A surface that combines exposed nonpolar side chains with charged ones poses an awkward chemical problem: a binder has to cover the greasy part without stranding a charge away from water. The target here was an antibiotic biosynthesis monooxygenase from Microvirga, and its largely helical site offered tryptophan, isoleucine and alanines alongside arginines and acidic residues. All structures and binding changes below were computed by a prediction model, and none was measured.

Target sequence: MYVVIRKFSNMRSVPEAARRAESGIGQILRQSPGFQSYHVFDCGNGAGGSITLFDSREAALAANEKALAWVRASLADLIQGEPEITAGEVLAAVKP

Starting 63-residue minibinder: SRLEELIRELMAADDPLTLRRVLGELFGEPDREGAAAAIRRFIRENPDPELREIAREFLEEFF

Structure prediction before any mutation:
């Protein structure tokens, strides 16, 4: 299992970006092979981001390319810069 | 309806930032065929080649 975290700064509205992402790219990711979870989070002070979990590194990186393309195509009014990307293999997972 | 509102916003869009916002919101609509048809209509009718290309690329990549 592989995680990718995208963190953006200087966003005009993290809540609005989250709303659009949930109904937009989130539905595409949900249907993608190996999908496990998608979360959008607010850090405050114009910072926020998203987390994807997929079954494999290949699936996670393909999904990341889709997510970034969608952000560039759809959220240009809210996001001006490139995200910081943190990614890696999941070594331990605990669920409820 | 929300789709009808988005179609009106789409047809009125005259700048790239507004167009990209509306395209992204159309992508989130449950009626994907209706959203795609609206985007094709925009490509047929809009006089601005830059805006038509933005919409064409979006349709090809996401629909």
């Amino acid at each position: 299992m592989y995680v990718v975290i995208r963190k953006f700064s200087n966003m005009r509205s993290v809540p609005e970006a989250a709303r659009r992402a949930e109904s937009g790219i989130g539905q595409i990711l949900r249907q993608s092979p190996g999908f496990q979870s998608y979360h959008v989070f607010d850090c405050g002070n114009g910072a926020g981001g998203s987390i994807t979990l997929f079954d494999s590194r290949e699936a996670a990186l393909a999904a990341n390319e889709k997510a970034l393309a969608w952000v560039r195509a759809s959220l240009a009014d809210l996001i001006q810069g490139e995200p910081e990307i943190t990614a890696g293999e999941v070594l331990a997972a605990v669920k409820p | 309806s929300r789709l009808e509102e988005l179609i009106r916003e789409l047809m009125a869009a005259d700048d790239p930032l507004t167009l990209r916002r509306v395209l992204g919101e159309l992508f989130g609509e449950p009626d994907r065929e209706g959203a795609a048809a609206a985007i094709r209509r925009f490509i047929r009718e809009n006089p601005d080649p830059e805006l038509r290309e933005i919409a064409r690329e979006f349709l090809e990549e996401f629909f």

The binder met the target mainly through helices 2 and 4. Each mutant was compared with its parent, the best design up to that point. Replacements always refer to the binder.

Should the binder carry L17T, the model said, its affinity would rise. L17, in helix 2, had rested against the target's loop residue A76, whereas threonine lay against D77. A smaller, more polar side chain plausibly suited that acidic neighbor better. This mutant became the parent.

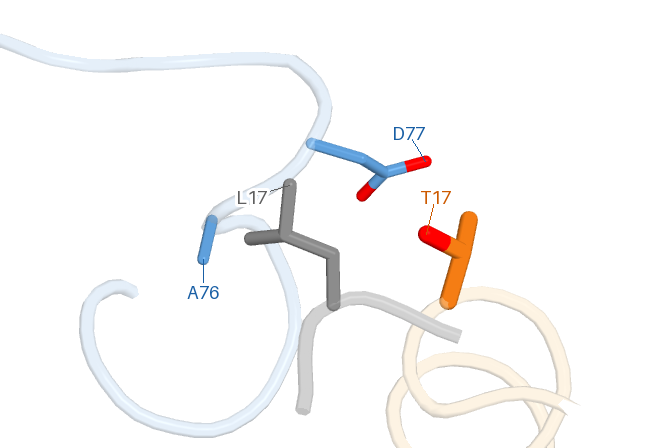
L17T beside target A76 and D77, with the old side chain gray, the new one orange and target residues blue. These views use one predicted model apiece and draw its polar contacts as dashes; the text counts only contacts that most of the models share.

E25I rendered the binder less potent in the prediction. This helix 2 glutamate had formed a salt bridge with target R19 and a hydrogen bond to target S23. Isoleucine could supply neither and merely leaned on S23. The binder also lost R20's hydrogen bond to the target's A73 backbone and F62's contact with target W70. The parent kept E25.

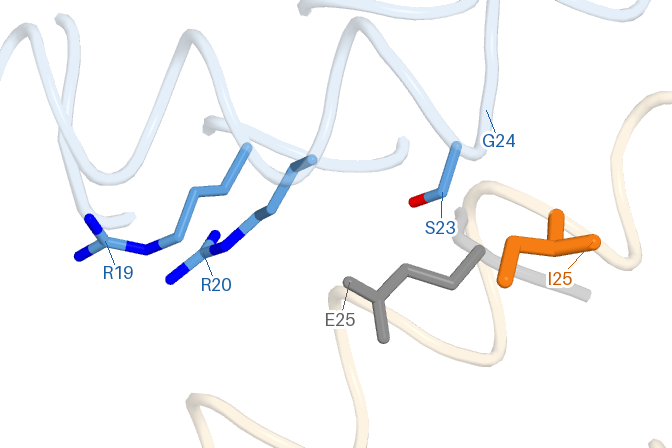
E25I with target R19, R20, S23 and G24.

With F58L/E61D, the binder was expected to bind less avidly, and it was set aside. In helix 4, F58 had covered target A73 while E61 only grazed target A69. The mutant could not be placed reliably. Losing the aromatic surface seemed a likely cause, but the shorter acid could have contributed.

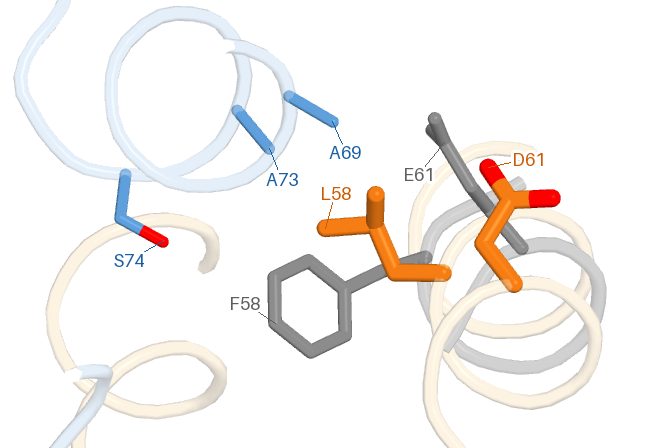
F58L/E61D with target A69, A73 and S74.

The computed outcome of R20D/E61Y was a greatly destabilized complex with no dependable geometry. Aspartate could not be expected to reproduce binder R20's hydrogen bond to the target's A73 backbone, and tyrosine added bulk near target A69. Either might have been responsible, and neither was kept.

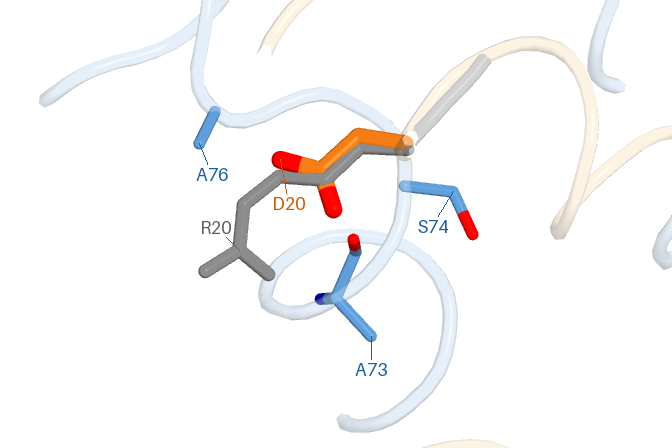
R20D laid onto the parent's pose, with target A73, S74 and A76.

Should the binder carry R2K/G24D, its predicted affinity would fall steeply. R2, in helix 1, had hydrogen-bonded to target S23 and its backbone, while the binder's G24 backbone had bonded to target W70. No convincing pose emerged. Glycine lets a helix approach closely, so an aspartate there may have been crowded and poorly solvated, though the lysine's part was unresolved. The parent stood.

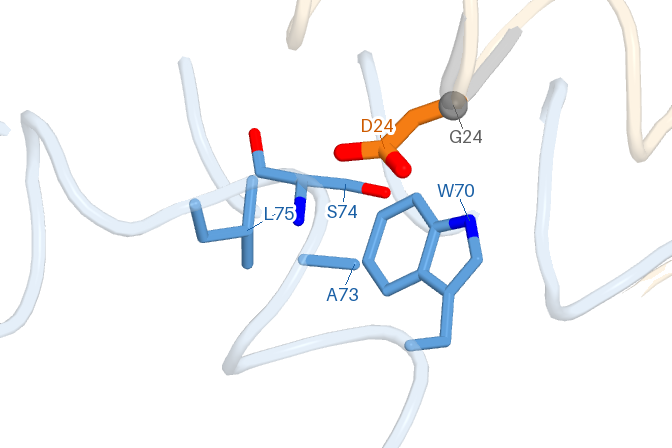
G24D laid onto the parent's pose, with target W70, A73, S74 and L75.

E25K/F27Y rendered the binder far less potent in the model, which left its placement uncertain. Lysine put a positive charge where E25 had paired with target R19. Tyrosine added a hydroxyl to a helix 2 ring that had nestled against target I25, I28 and W70. Both were plausible liabilities, and both were dropped.

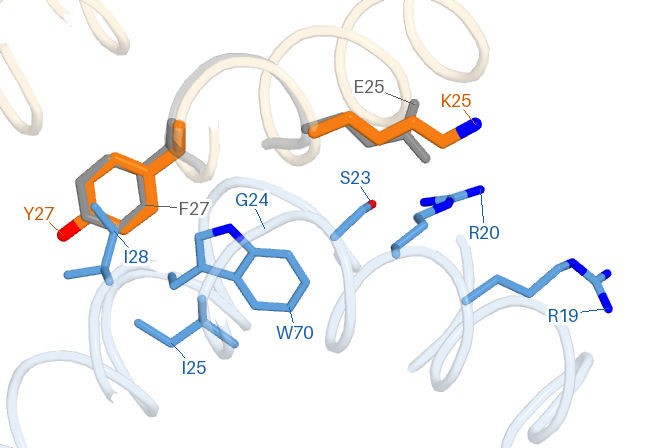
E25K/F27Y with target R19, S23, I25, I28 and W70.

With R20G/R40E, the binder was predicted to bind more avidly. Glycine gave up the hydrogen bond to target A73 and only brushed A73 and S74, while position 40, in helix 3, made no lasting contact either way. Binder T17 gained target A76, and binder R21 gained D77 and left the vicinity of target R19, although binder R2 now lay near that arginine. The binder's G24 lost its bond to W70, and F27 lost target I25. Removing a long side chain may have let helix 2 resettle, but the replacements were not separated. Both entered the parent.

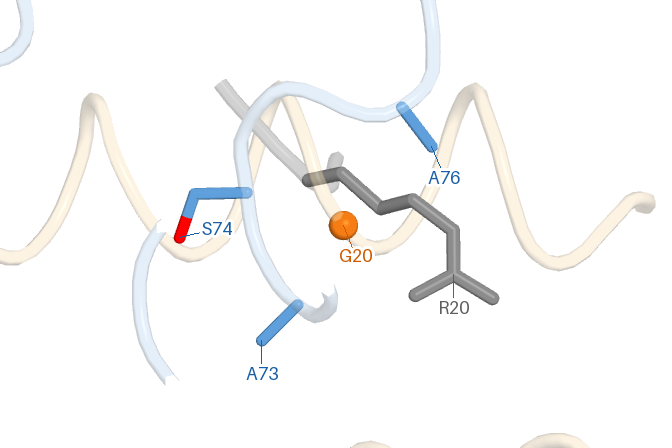
R20G with target A73, S74 and A76.

The modelled outcome of D14R was a severely destabilized complex with no trustworthy pose. This loop aspartate had made no persistent contact with the target, so contacts did not explain the result. It may have supported the binder's own structure just ahead of helix 2, and it was retained.

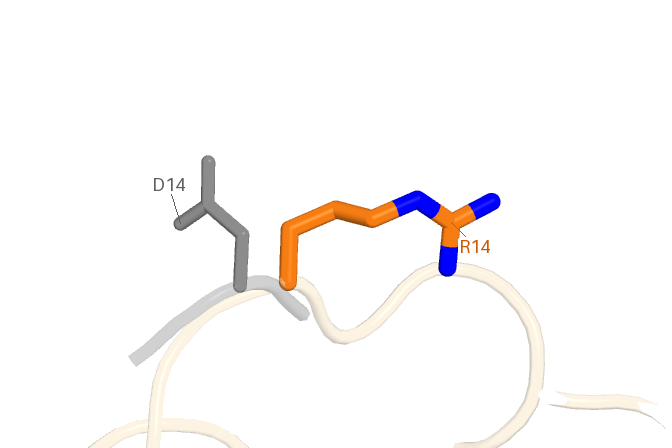
D14R, with no target residue close enough to draw.

Should the binder carry F27P/E61K, its affinity was expected to fall. F27 had spanned target G24, I28 and W70, whereas proline, also a poor helix former, reached only I28. E61 by now had a salt bridge and a backbone hydrogen bond with target K66, and lysine kept neither. Binder G20 and G24 gained backbone bonds to target S74 and W70, but the T17 contact with A76 and the R21 contact with D77 disappeared. The parent was unchanged.

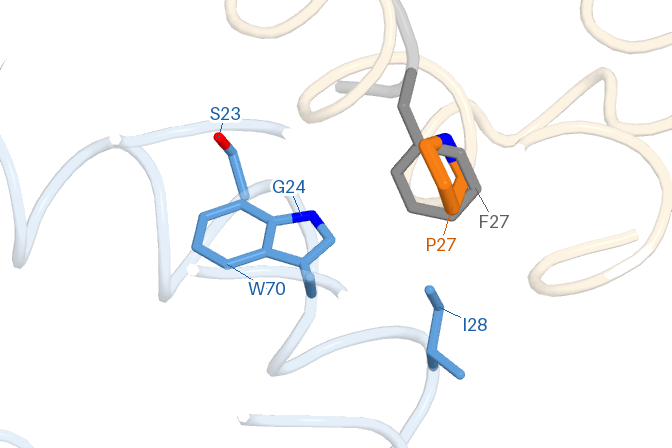
F27P with target S23, G24, I28 and W70.

G24M/F27E rendered the binder much less potent by prediction and was discarded. Methionine needed room where glycine had skimmed target W70 and S74, and glutamate brought a charge to the nonpolar patch F27 had covered. With no reliable pose, crowding and the cost of burying an acid were only inferences.

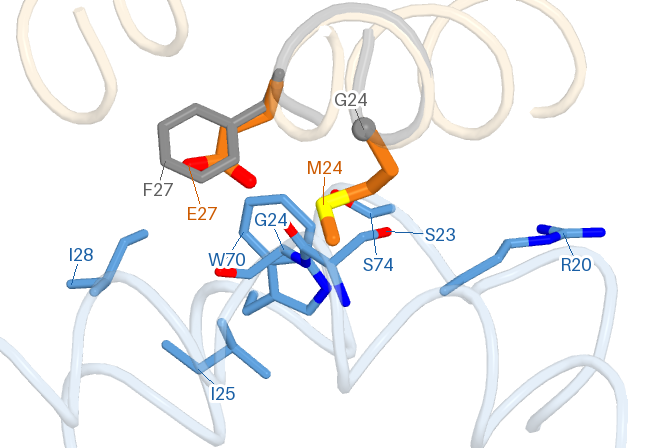
G24M/F27E laid onto the parent's pose, with target I28, W70 and S74.

With G20I/F27Y, the binder might well bind far less avidly, according to a model that could not settle its position. Isoleucine added branched bulk beside target A73 and S74, and tyrosine again brought a hydroxyl toward target I28 and W70. Two unfavorable results now shared F27Y, which cast suspicion on it without isolating it. Neither replacement went forward.

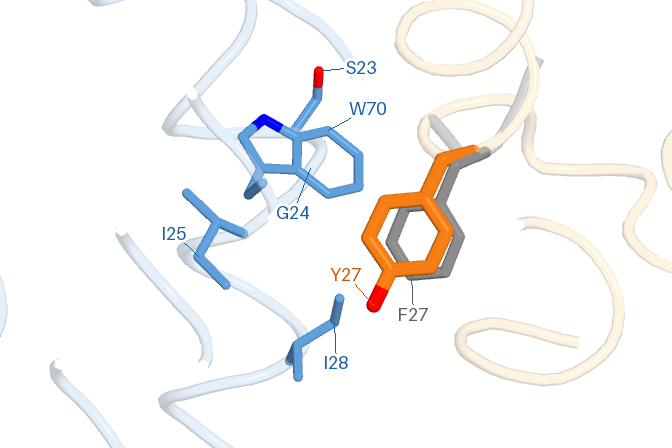
F27Y laid onto the parent's pose, with target G24, I25, I28 and W70.

The predicted outcome of G24K/E25R was strong destabilization, again without a credible arrangement. Arginine might have relieved E25's proximity to target E16, but it set a like charge against its former partner, target R19. Lysine also had to fit beside target W70. The parent retained glycine and glutamate.

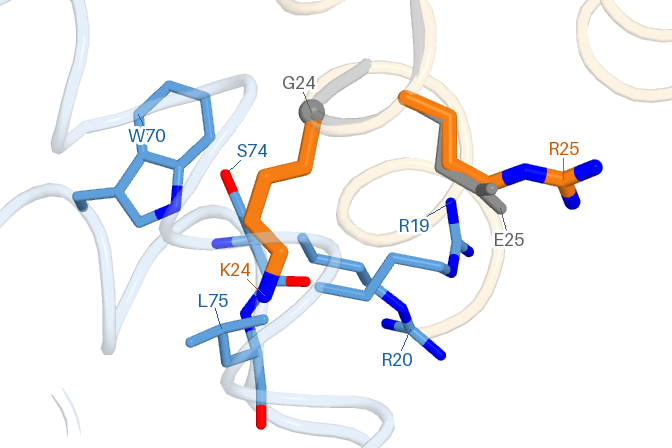
G24K/E25R laid onto the parent's pose, with target R19, R20, W70 and S74.

Should the binder carry T17W/G24L, its computed affinity would drop sharply. T17 had fitted against target A76 and D77, and binder G24 had lain close to target W70 and S74. The enlarged helix 2 face could not be docked with confidence, perhaps because the extra bulk held it off the surface. This mutant was not kept.

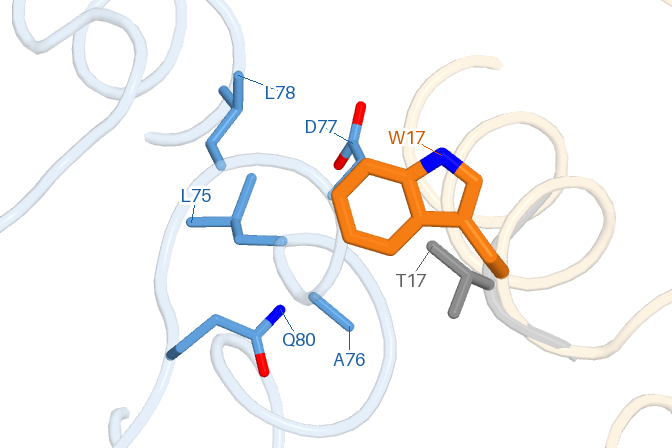
T17W laid onto the parent's pose, with target L75, A76, D77, L78 and Q80.

R2Y/F62V rendered the binder far less potent in the calculation, and its binding mode was unclear. Tyrosine removed a positive charge near target R19, which might have seemed helpful. However, F62 in helix 4 had covered target I28, K66, A69 and W70, a span valine probably could not match. The parent stayed.

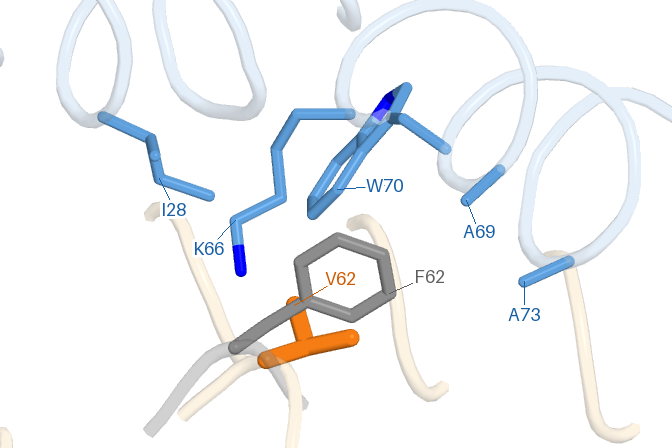
F62V laid onto the parent's pose, with target I28, K66, A69, W70 and A73.

With R21K/F62A, the binder was expected to bind much less avidly, and no firm pose was found. Lysine preserved the charge of R21, which had lain against target R20 and D77, while alanine removed the entire F62 ring. The ring was the likelier loss, although R21K was never tested alone. Both were left behind.

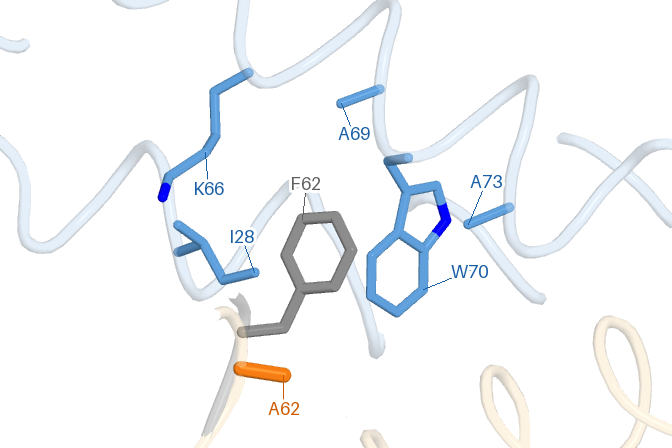
F62A laid onto the parent's pose, with target I28, K66, A69, W70 and A73.

The computed outcome of N46S/E50R was a more stable complex. Neither the loop position 46 nor position 50 in helix 4 touched the target consistently, before or after. Binder G20 gained a backbone hydrogen bond to target S74, so the benefit was presumably indirect. This mutant became the parent.

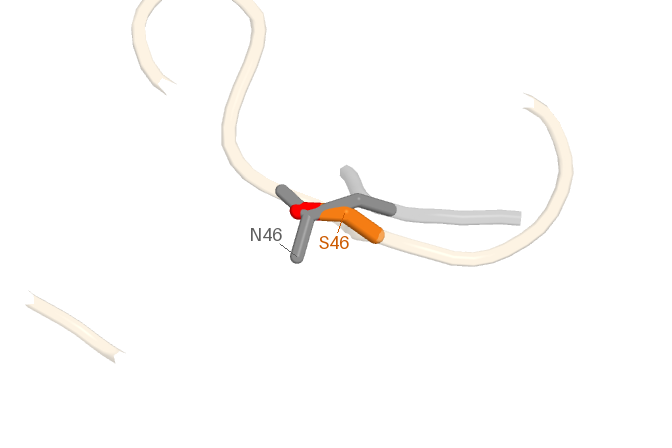
N46S, with no target residue close enough to draw.

Should the binder carry A35S/A36K, its predicted affinity would rise. Both helix 3 positions stayed out of steady contact, yet binder F62 added target A73 to its footprint. A subtle shift in the helical bundle was possible, but the contacts did not show how it arose. Both replacements were carried forward.

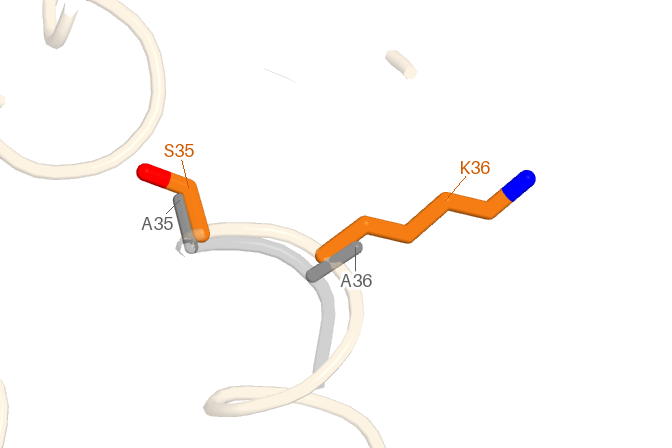
A35S/A36K, with no target residue close enough to draw.

F58M/E61I rendered the binder far less potent in the model. Methionine held on to target A73 but lost F58's contact with W70, and isoleucine forfeited E61's salt bridge and backbone hydrogen bond with target K66. Binder G24 regained its bond to W70, but T17 lost target A76, R21 lost D77, and E25 lost target R20. The damage apparently spread across both helices, and the parent was retained.

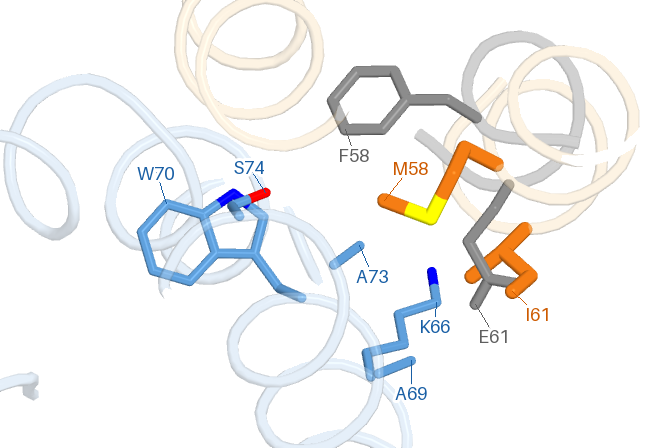
F58M/E61I with target K66, A69, W70, A73 and S74.

The best design overall carried L17T/R20G/A35S/A36K/R40E/N46S/E50R. It had a confidently modelled interface and was predicted to bind far better than the starting binder.

Final sequence: SRLEELIRELMAADDPTTLGRVLGELFGEPDREGSKAAIERFIRESPDPRLREIAREFLEEFF

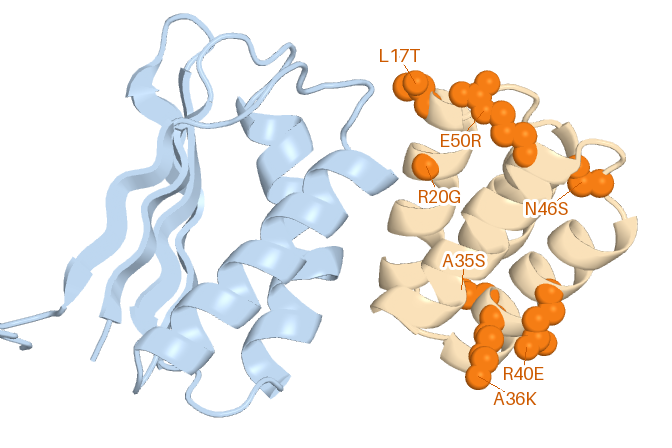
The whole final complex, with the target pale blue, the binder pale orange and side chains that differ from the start as orange spheres.

Taken together, the predictions favored phenylalanines at binder positions 27, 58 and 62, covering the target's nonpolar patch of I28, A69, W70 and A73. They favored glutamates on either side, E25 for target R19 and E61 for target K66. Along helix 2 they preferred a compact threonine at 17 beside the A76 and D77 loop, with glycines at 20 and 24 where the target came close. Binder R21 also lay against that loop. The changes to avoid were shrinking the rings or making them polar, removing or reversing those acids, adding bulk at 17, 20 or 24, and putting arginine in place of D14. Only L17T, E25I and D14R were tested singly, so the other preferences were inferred from paired replacements.